Designing a small binder for a DUF72 protein

The target is a DUF72 domain-containing protein from Chloroflexota. Its site consists of several strands, with neighbouring loops and helices. All structures and effects on binding here are model predictions, untested by any assay.

Target sequence: MPLYLGCPMWGLKLWVGNFFPAKAKQRDFLSLYSRRLNTVEGNTTFYSLPSAETADRWRDETPPGFKFCLKFPRAISHEKRLRNAEAETARFLDCLARLGDRCGPAFLQLPPTFGSQHLPSLISFLDTLSQNFRYAVEVRHPSFFES

Starting minibinder: MIELTKELLEEAKKFFGDEIKITGIAYEPRTNQFFIRIEAKKDGVKNRFIVWADENPEELLKFLR

The target's strands present Y4, L5, G6, T39, E41, C69 and R134 through E138, with L3, W15, F19 and R36 around them. The binder has two helices and three strands, and mutations always refer to its residues.

What do A26→I, F35→M and R37→K do to the starting design? In the binder's first two strands, A26 touches target A136 and E138, F35 touches target C69, F107 and A136, and R37 pairs with target E41 and E138. Predicted binding is greatly improved, making this the running best. I26 adds target V137, while M35 keeps C69 and K37 keeps E138. The larger, branched isoleucine may fill space beside the target's strand, though its share of the gain is unknown.

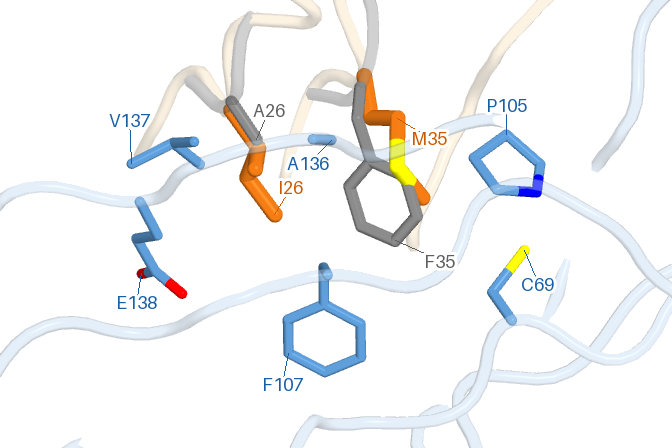
A26→I and F35→M near target C69, F107 and A136 to E138, with old side chains gray, new ones orange and target residues blue. Each close-up shows one of several predicted models, with close polar atoms joined by dashes; some don't hold up in repeat predictions, and the text doesn't count them.

How does a variant with I2→D, E11→D and I25→A fare? Neither isoleucine has a steady target contact, and E11, in the first helix, forms a salt bridge with target R36. The variant scores above the running best and replaces it. D11 keeps the bridge, D2 grazes target M1 and P2, and A25 grazes target E138. These light contacts hardly explain the gain.

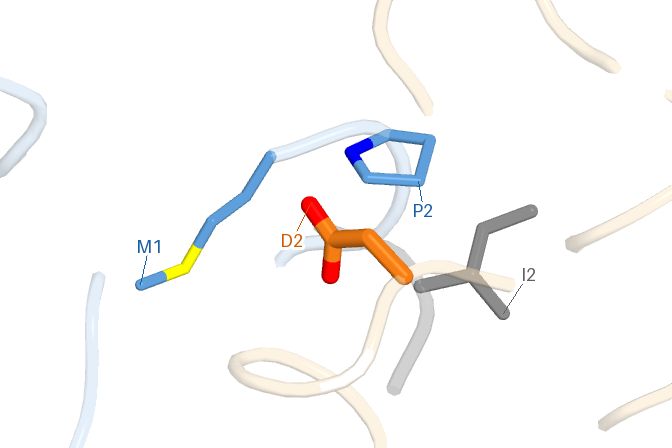
I2→D beside target M1 and P2.

What follows from A12→I, R48→T and E59→L? Helix residues A12 and E59 brush target L5/L37 and L3 respectively, while strand residue R48 rests on target P8. Computed binding goes down. I12 packs on target L5 and L59 on P2 and L3, but T48 only skims P8. The binder's L9 and F49 lose target L5, so the added bulk may displace existing packing.

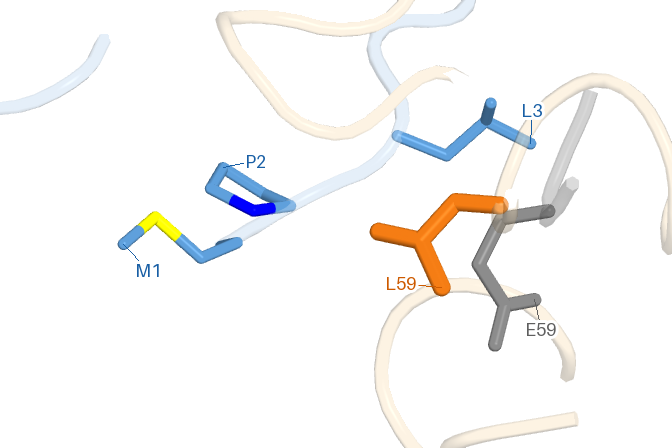
E59→L with target M1, P2 and L3.

What about D11→E, F15→T and V51→L? D11 pairs with target R36, nearby F15 covers target N18, F19 and R36, and V51 in the third strand meets target L3. This variant is predicted to bind far more weakly. E11 keeps the bridge, T15 retains only target F19, and L51 shifts to target L5. A polar threonine may suit the aromatic patch poorly, but any of the mutations could contribute.

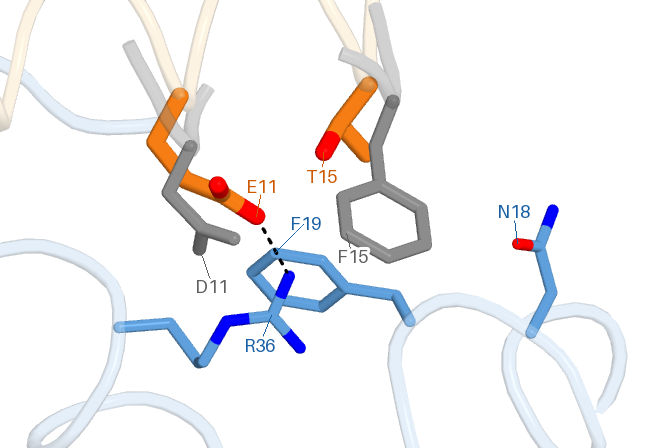
F15→T and D11→E near target N18, F19 and R36.

How does the third strand respond to F49→P, I50→S and W52→Y? F49 lies on target L5 through C7. I50 and W52 make backbone hydrogen bonds to target G6 and Y4, and their side chains both reach target T39 and C69. Predicted binding is sharply reduced, and the model cannot place the binder with confidence. Proline lacks a backbone NH and tends to disrupt strands, so it may spoil the pairing while the smaller side chains give up packing.

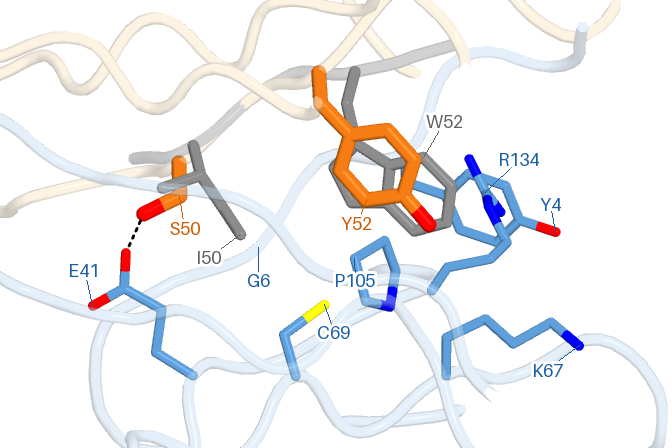
W52→Y and I50→S with target Y4, G6, E41, K67 and C69.

What is the effect of L8→A, D11→E and R48→Q? L8, in the first helix, sits against target L5, R36, L37 and N38, while D11 pairs with target R36 and R48 meets target P8. The variant scores far below the running best. A8 reaches only target L37, Q48 barely meets P8, and E11 keeps the bridge. Alanine plausibly leaves a gap under the helix.

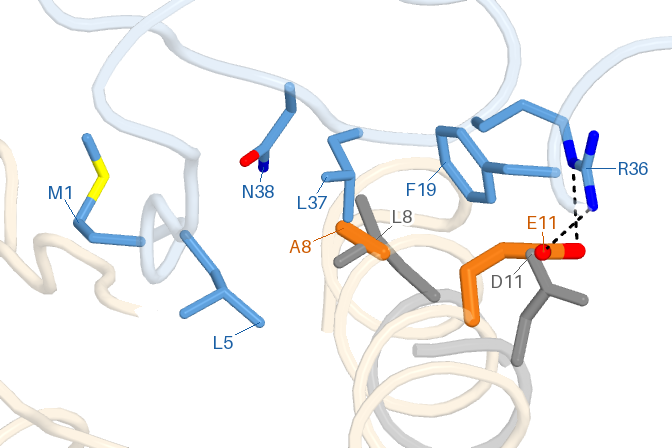
L8→A and D11→E near target L5 and R36 to N38.

Where do L8→M, R30→Q and F49→L lead? L8 contacts target L5 and R36 through N38, and F49 covers target L5 through C7. Loop residue R30 hydrogen-bonds to the backbone of target L126, L129 and S130. The variant is expected to be a stronger binder and becomes the running best. M8 holds target L37 and N38, L49 holds L5 and C7, and Q30 bonds to the backbone of target F133 and Y135. The binder's F16 gains target C7 and L37, suggesting that the nonpolar side chains settle together better.

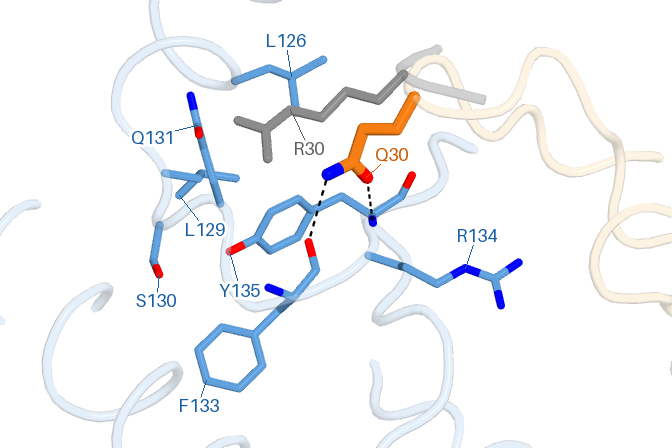
R30→Q with target L126, L129, S130, F133 and Y135.

What comes of P29→L, I36→L and N56→S? Loop residue P29 skims target L126, Y135 and A136, I36 has no steady target contact, and N56 touches target M1. Predicted binding is essentially unchanged, so the running best stays. L29 packs on target L126, Y135 and V137 and bonds to the Y135 backbone, but S56 leaves target M1 and the binder's I50 leaves target E41. Gains and losses may cancel.

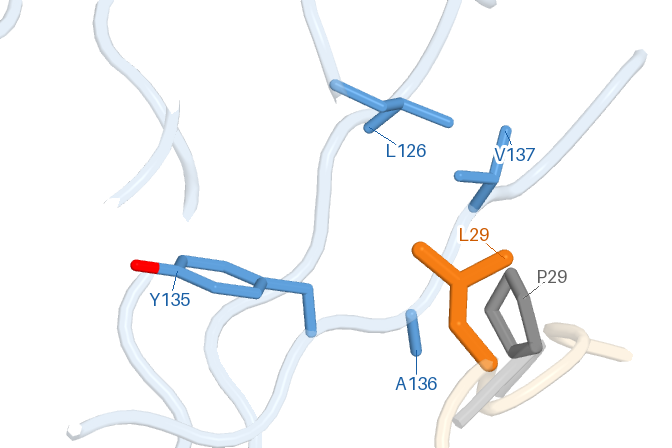
P29→L beside target L126 and Y135 to V137.

How do F15→Y, E28→D and V51→I compare? F15 touches target W15, N18 and F19, strand residue E28 pairs with target R134 and meets A136, and V51 meets target L3. The variant scores about level and is not kept. Y15 retains target N18 and F19, D28 retains the salt bridge, and I51 adds target L5. Each replacement preserves the essential chemistry, which probably explains the tolerance.

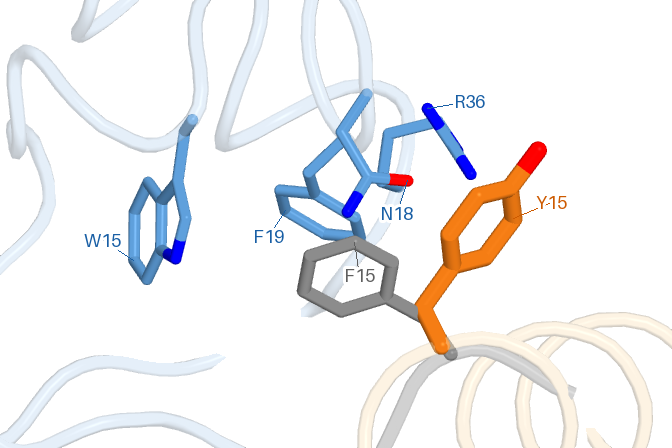
F15→Y near target W15, N18 and F19.

What happens with F15→V, Q30→R and E59→D? F15 covers target W15, N18 and F19, Q30 bonds to the backbone of target F133 and Y135, and E59 brushes target L3. Computed binding holds about steady, and the running best stands. V15 touches only target F19, R30 returns to the backbone of target L126, L129 and S130, and D59 stays marginal. An aromatic ring at binder position 15 seems dispensable in this combination.

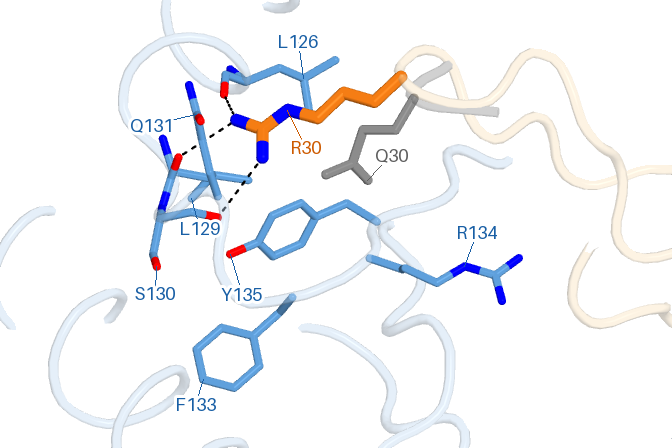
Q30→R with target L126, L129, S130, F133 and Y135.

What do P29→K, E59→H and F63→M bring? P29 lies lightly against target L126, Y135 and A136. In the second helix, E59 grazes target L3 and F63 packs against it. The variant is predicted to bind more weakly. K29 only skims target Y135, H59 has no steady partner, and M63 barely reaches target L3. Thinner cover over that leucine is a possible cause.

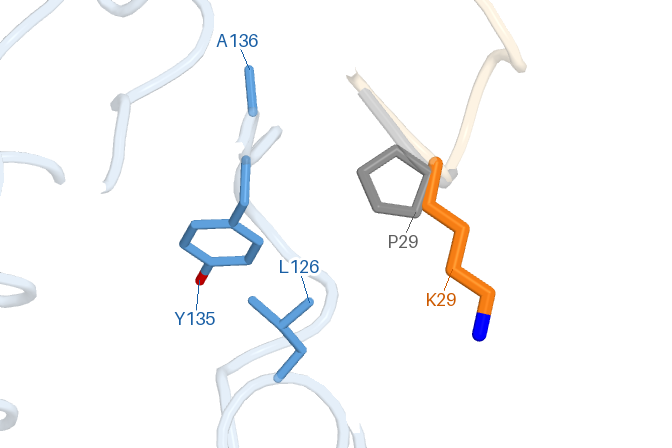
P29→K beside target L126, Y135 and A136.

What results from A12→F, F15→M and K37→N? A12 brushes target L5 and L37, F15 lies on target W15, N18 and F19, and K37 pairs with target E138. Predicted binding is reduced. F12 reaches target L5 as the binder's L9 loses it, M15 gives up target W15, and neutral N37 cannot form the salt bridge. Crowding and the lost charge pair may both count.

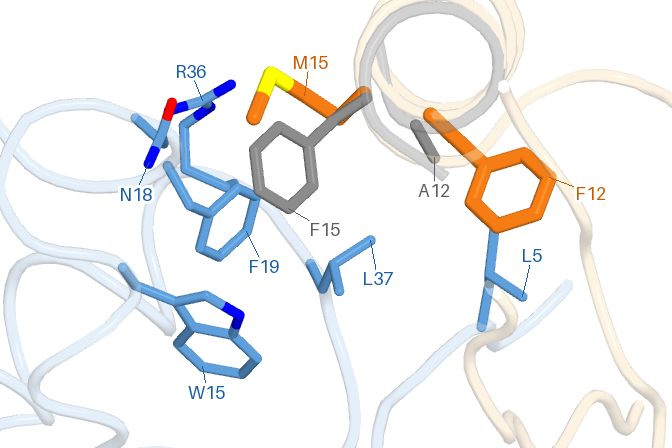
F15→M and A12→F near target L5, W15, N18, F19 and L37.

How does the binder take L9→E, D11→W and L49→Y? L9, in the first helix, packs on target L3 and L5, D11 pairs with target R36, and L49 meets target L5 and C7. Computed binding goes down steeply. E9 keeps only target L3, Y49 keeps only L5, and W11 lies on target F19 and R36 without a salt bridge. Placing a charge among leucines while removing a charge pair is probably costly.

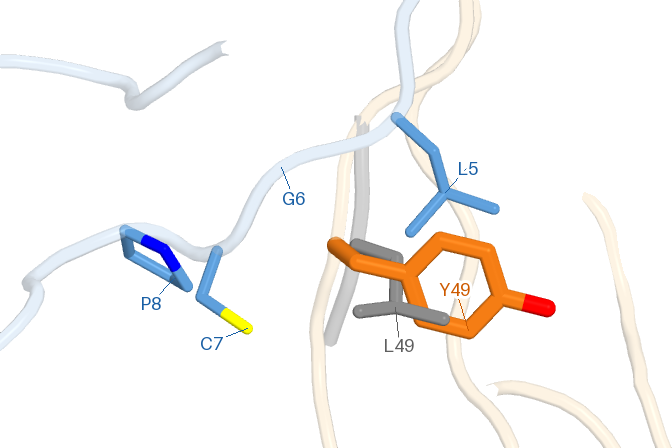
L49→Y with target L5 to P8.

What about the reversions M8→L, D11→E and I26→A? M8 touches target L37 and N38, D11 pairs with target R36, and I26 spans target F107 and A136 through E138. The variant scores below the running best. L8 adds target L5 and E11 keeps the bridge, but A26 loses target F107 and the binder's L9 leaves target L3 and L5. Poorer nonpolar packing is a plausible reason.

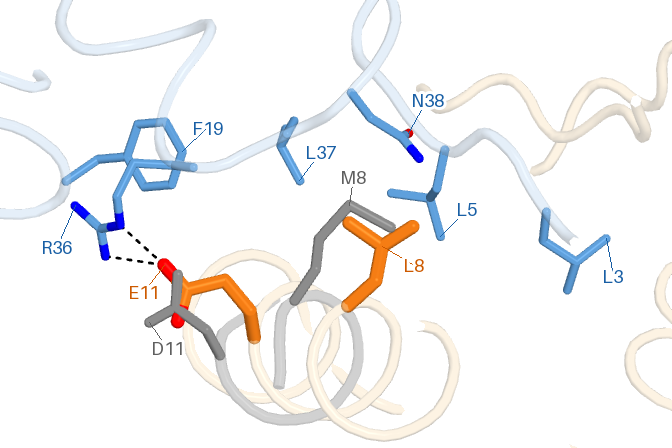
M8→L and D11→E near target L5 and R36 to N38.

What do M8→R, D11→E and L60→I change? M8 rests on target L37 and N38, D11 pairs with target R36, and L60, in the second helix, meets target L3. The variant is expected to be a weaker binder. I60 keeps its contact, but R8 trades packing for a hydrogen bond to the target R35 backbone, and E11 loses its partner. The new bond apparently cannot repay those losses.

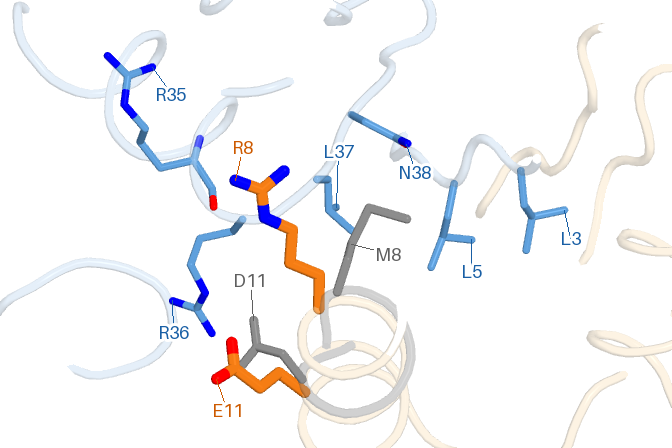
M8→R and D11→E with target R35 to N38.

What if M8→L and I26→A come with Q30→R? M8 meets target L37 and N38, I26 covers target F107 and A136 through E138, and Q30 bonds to the backbone of target F133 and Y135. Computed binding falls. L8 adds target L5, R30 switches to the backbone around target L126, and A26 loses target F107 and V137. Since R30 is tolerated in an earlier variant, suspicion falls on the other mutations, with A26 showing the clearer loss of packing.

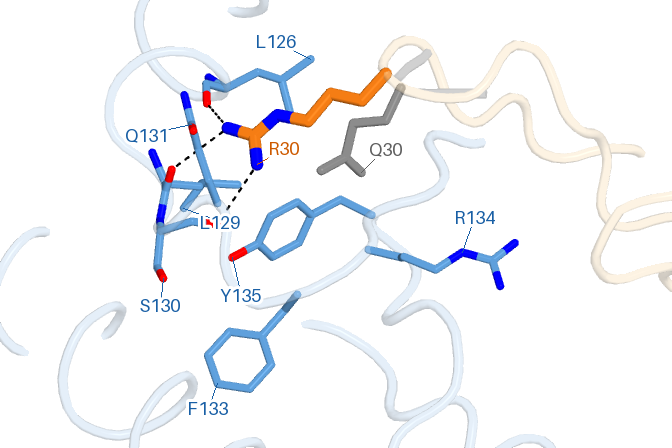
Q30→R near target L126, L129, S130, F133 and Y135.

How do F15→H, Y27→Q and E28→N play out? F15 covers target W15, N18 and F19, Y27 pairs backbones with target V137, and E28 forms a salt bridge with target R134. Predicted binding is greatly reduced. H15 keeps target F19 and hydrogen-bonds to R36, while Q27 preserves the backbone pairing. N28 loses the bridge and bonds to the target Y135 backbone, which the binder's Q30 releases. The missing negative charge and a more polar position 15 are likely contributors.

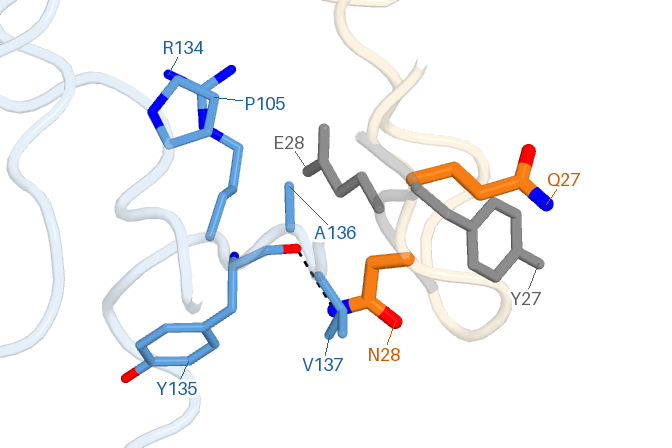
E28→N and Y27→Q beside target R134 to V137.

What is the outcome of A12→F, W52→H and L60→E? A12 grazes target L5 and L37, and L60 packs on target L3. W52 contacts target Y4, T39, K67, C69 and P105, with hydrogen bonds to T39 and the Y4 backbone. The variant is predicted to bind much more weakly. H52 keeps target Y4, including the backbone bond, and P105, but loses the rest. F12 meets target L5 and E60 barely reaches L3. Histidine is probably too small for the pocket, and glutamate is a poor partner for leucine.

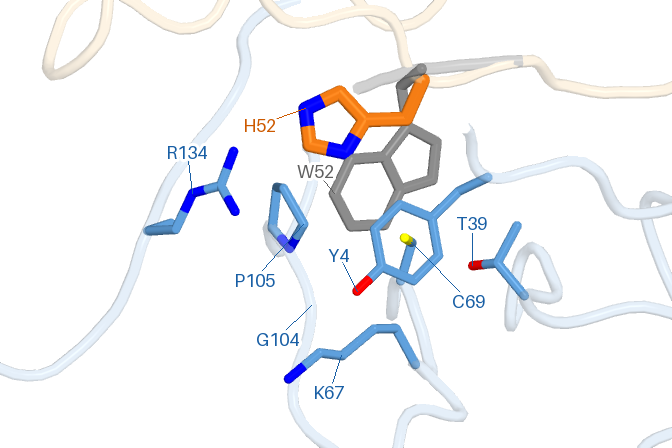
W52→H with target Y4, T39, K67, C69 and P105.

What do A25→Y, I50→Y and E59→Y do? A25 skims target E138 and E59 skims target L3, while I50 pairs backbones with target G6 and packs on G6 and E41. The variant scores below the running best. Y25 finds no steady partner, Y50 reaches target P8 and hydrogen-bonds to E41, and Y59 engages target M1 and L3. The contacts gained leave the decline without a clear explanation.

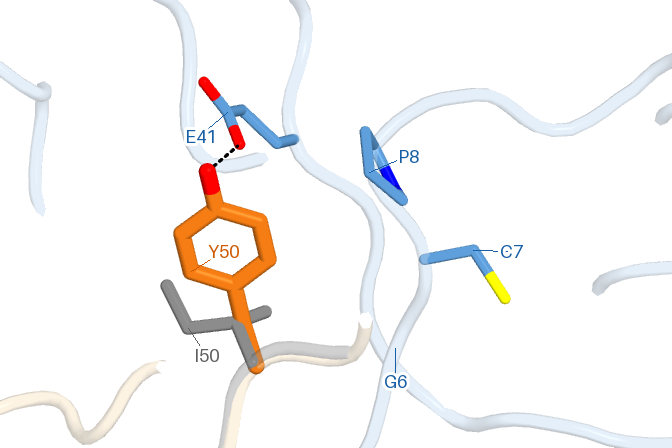
I50→Y near target G6, P8 and E41.

The best design overall carries I2→D, L8→M, E11→D, I25→A, A26→I, R30→Q, F35→M, R37→K and F49→L, and is predicted to bind far more tightly than the start, with a confidently modelled interface.

Final sequence: MDELTKEMLEDAKKFFGDEIKITGAIYEPQTNQFMIKIEAKKDGVKNRLIVWADENPEELLKFLR

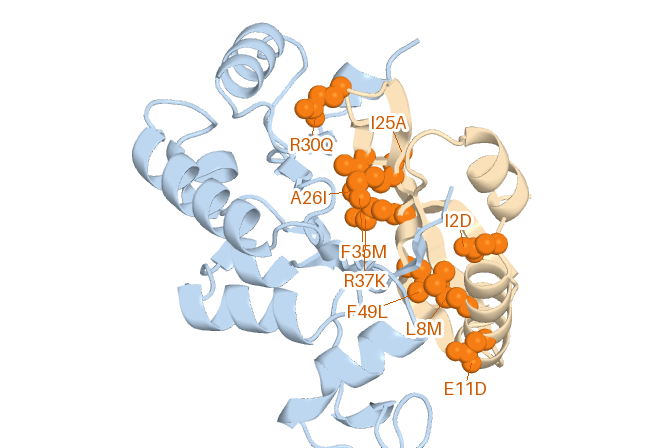
The final complex, with the target pale blue, the binder pale orange and side chains that differ from the start as orange spheres.

The predictions favor a binder that pairs backbones with two target strands, through binder positions 50 and 52 at target G6 and Y4, and position 27 at target V137. They favor tryptophan at 52, reaching target T39, K67, C69 and P105, and isoleucine at 26, against target F107 and V137. Nonpolar side chains at binder positions 8, 9, 16, 49, 51, 60 and 63 cover the target patch formed by L3, L5, C7 and L37, while position 15 suits a largely nonpolar residue beside target F19. Complementary charges complete the interface: binder D11 for target R36, an acid at 28 for target R134, and binder K37 for target E138.

Because mutations come in groups, these preferences remain inferences. The predictions argue against proline in the third strand, a smaller ring at 52, bulk at 12, charges in the leucine patch and the removal of salt bridges. Extra contacts alone do not reliably raise predicted binding.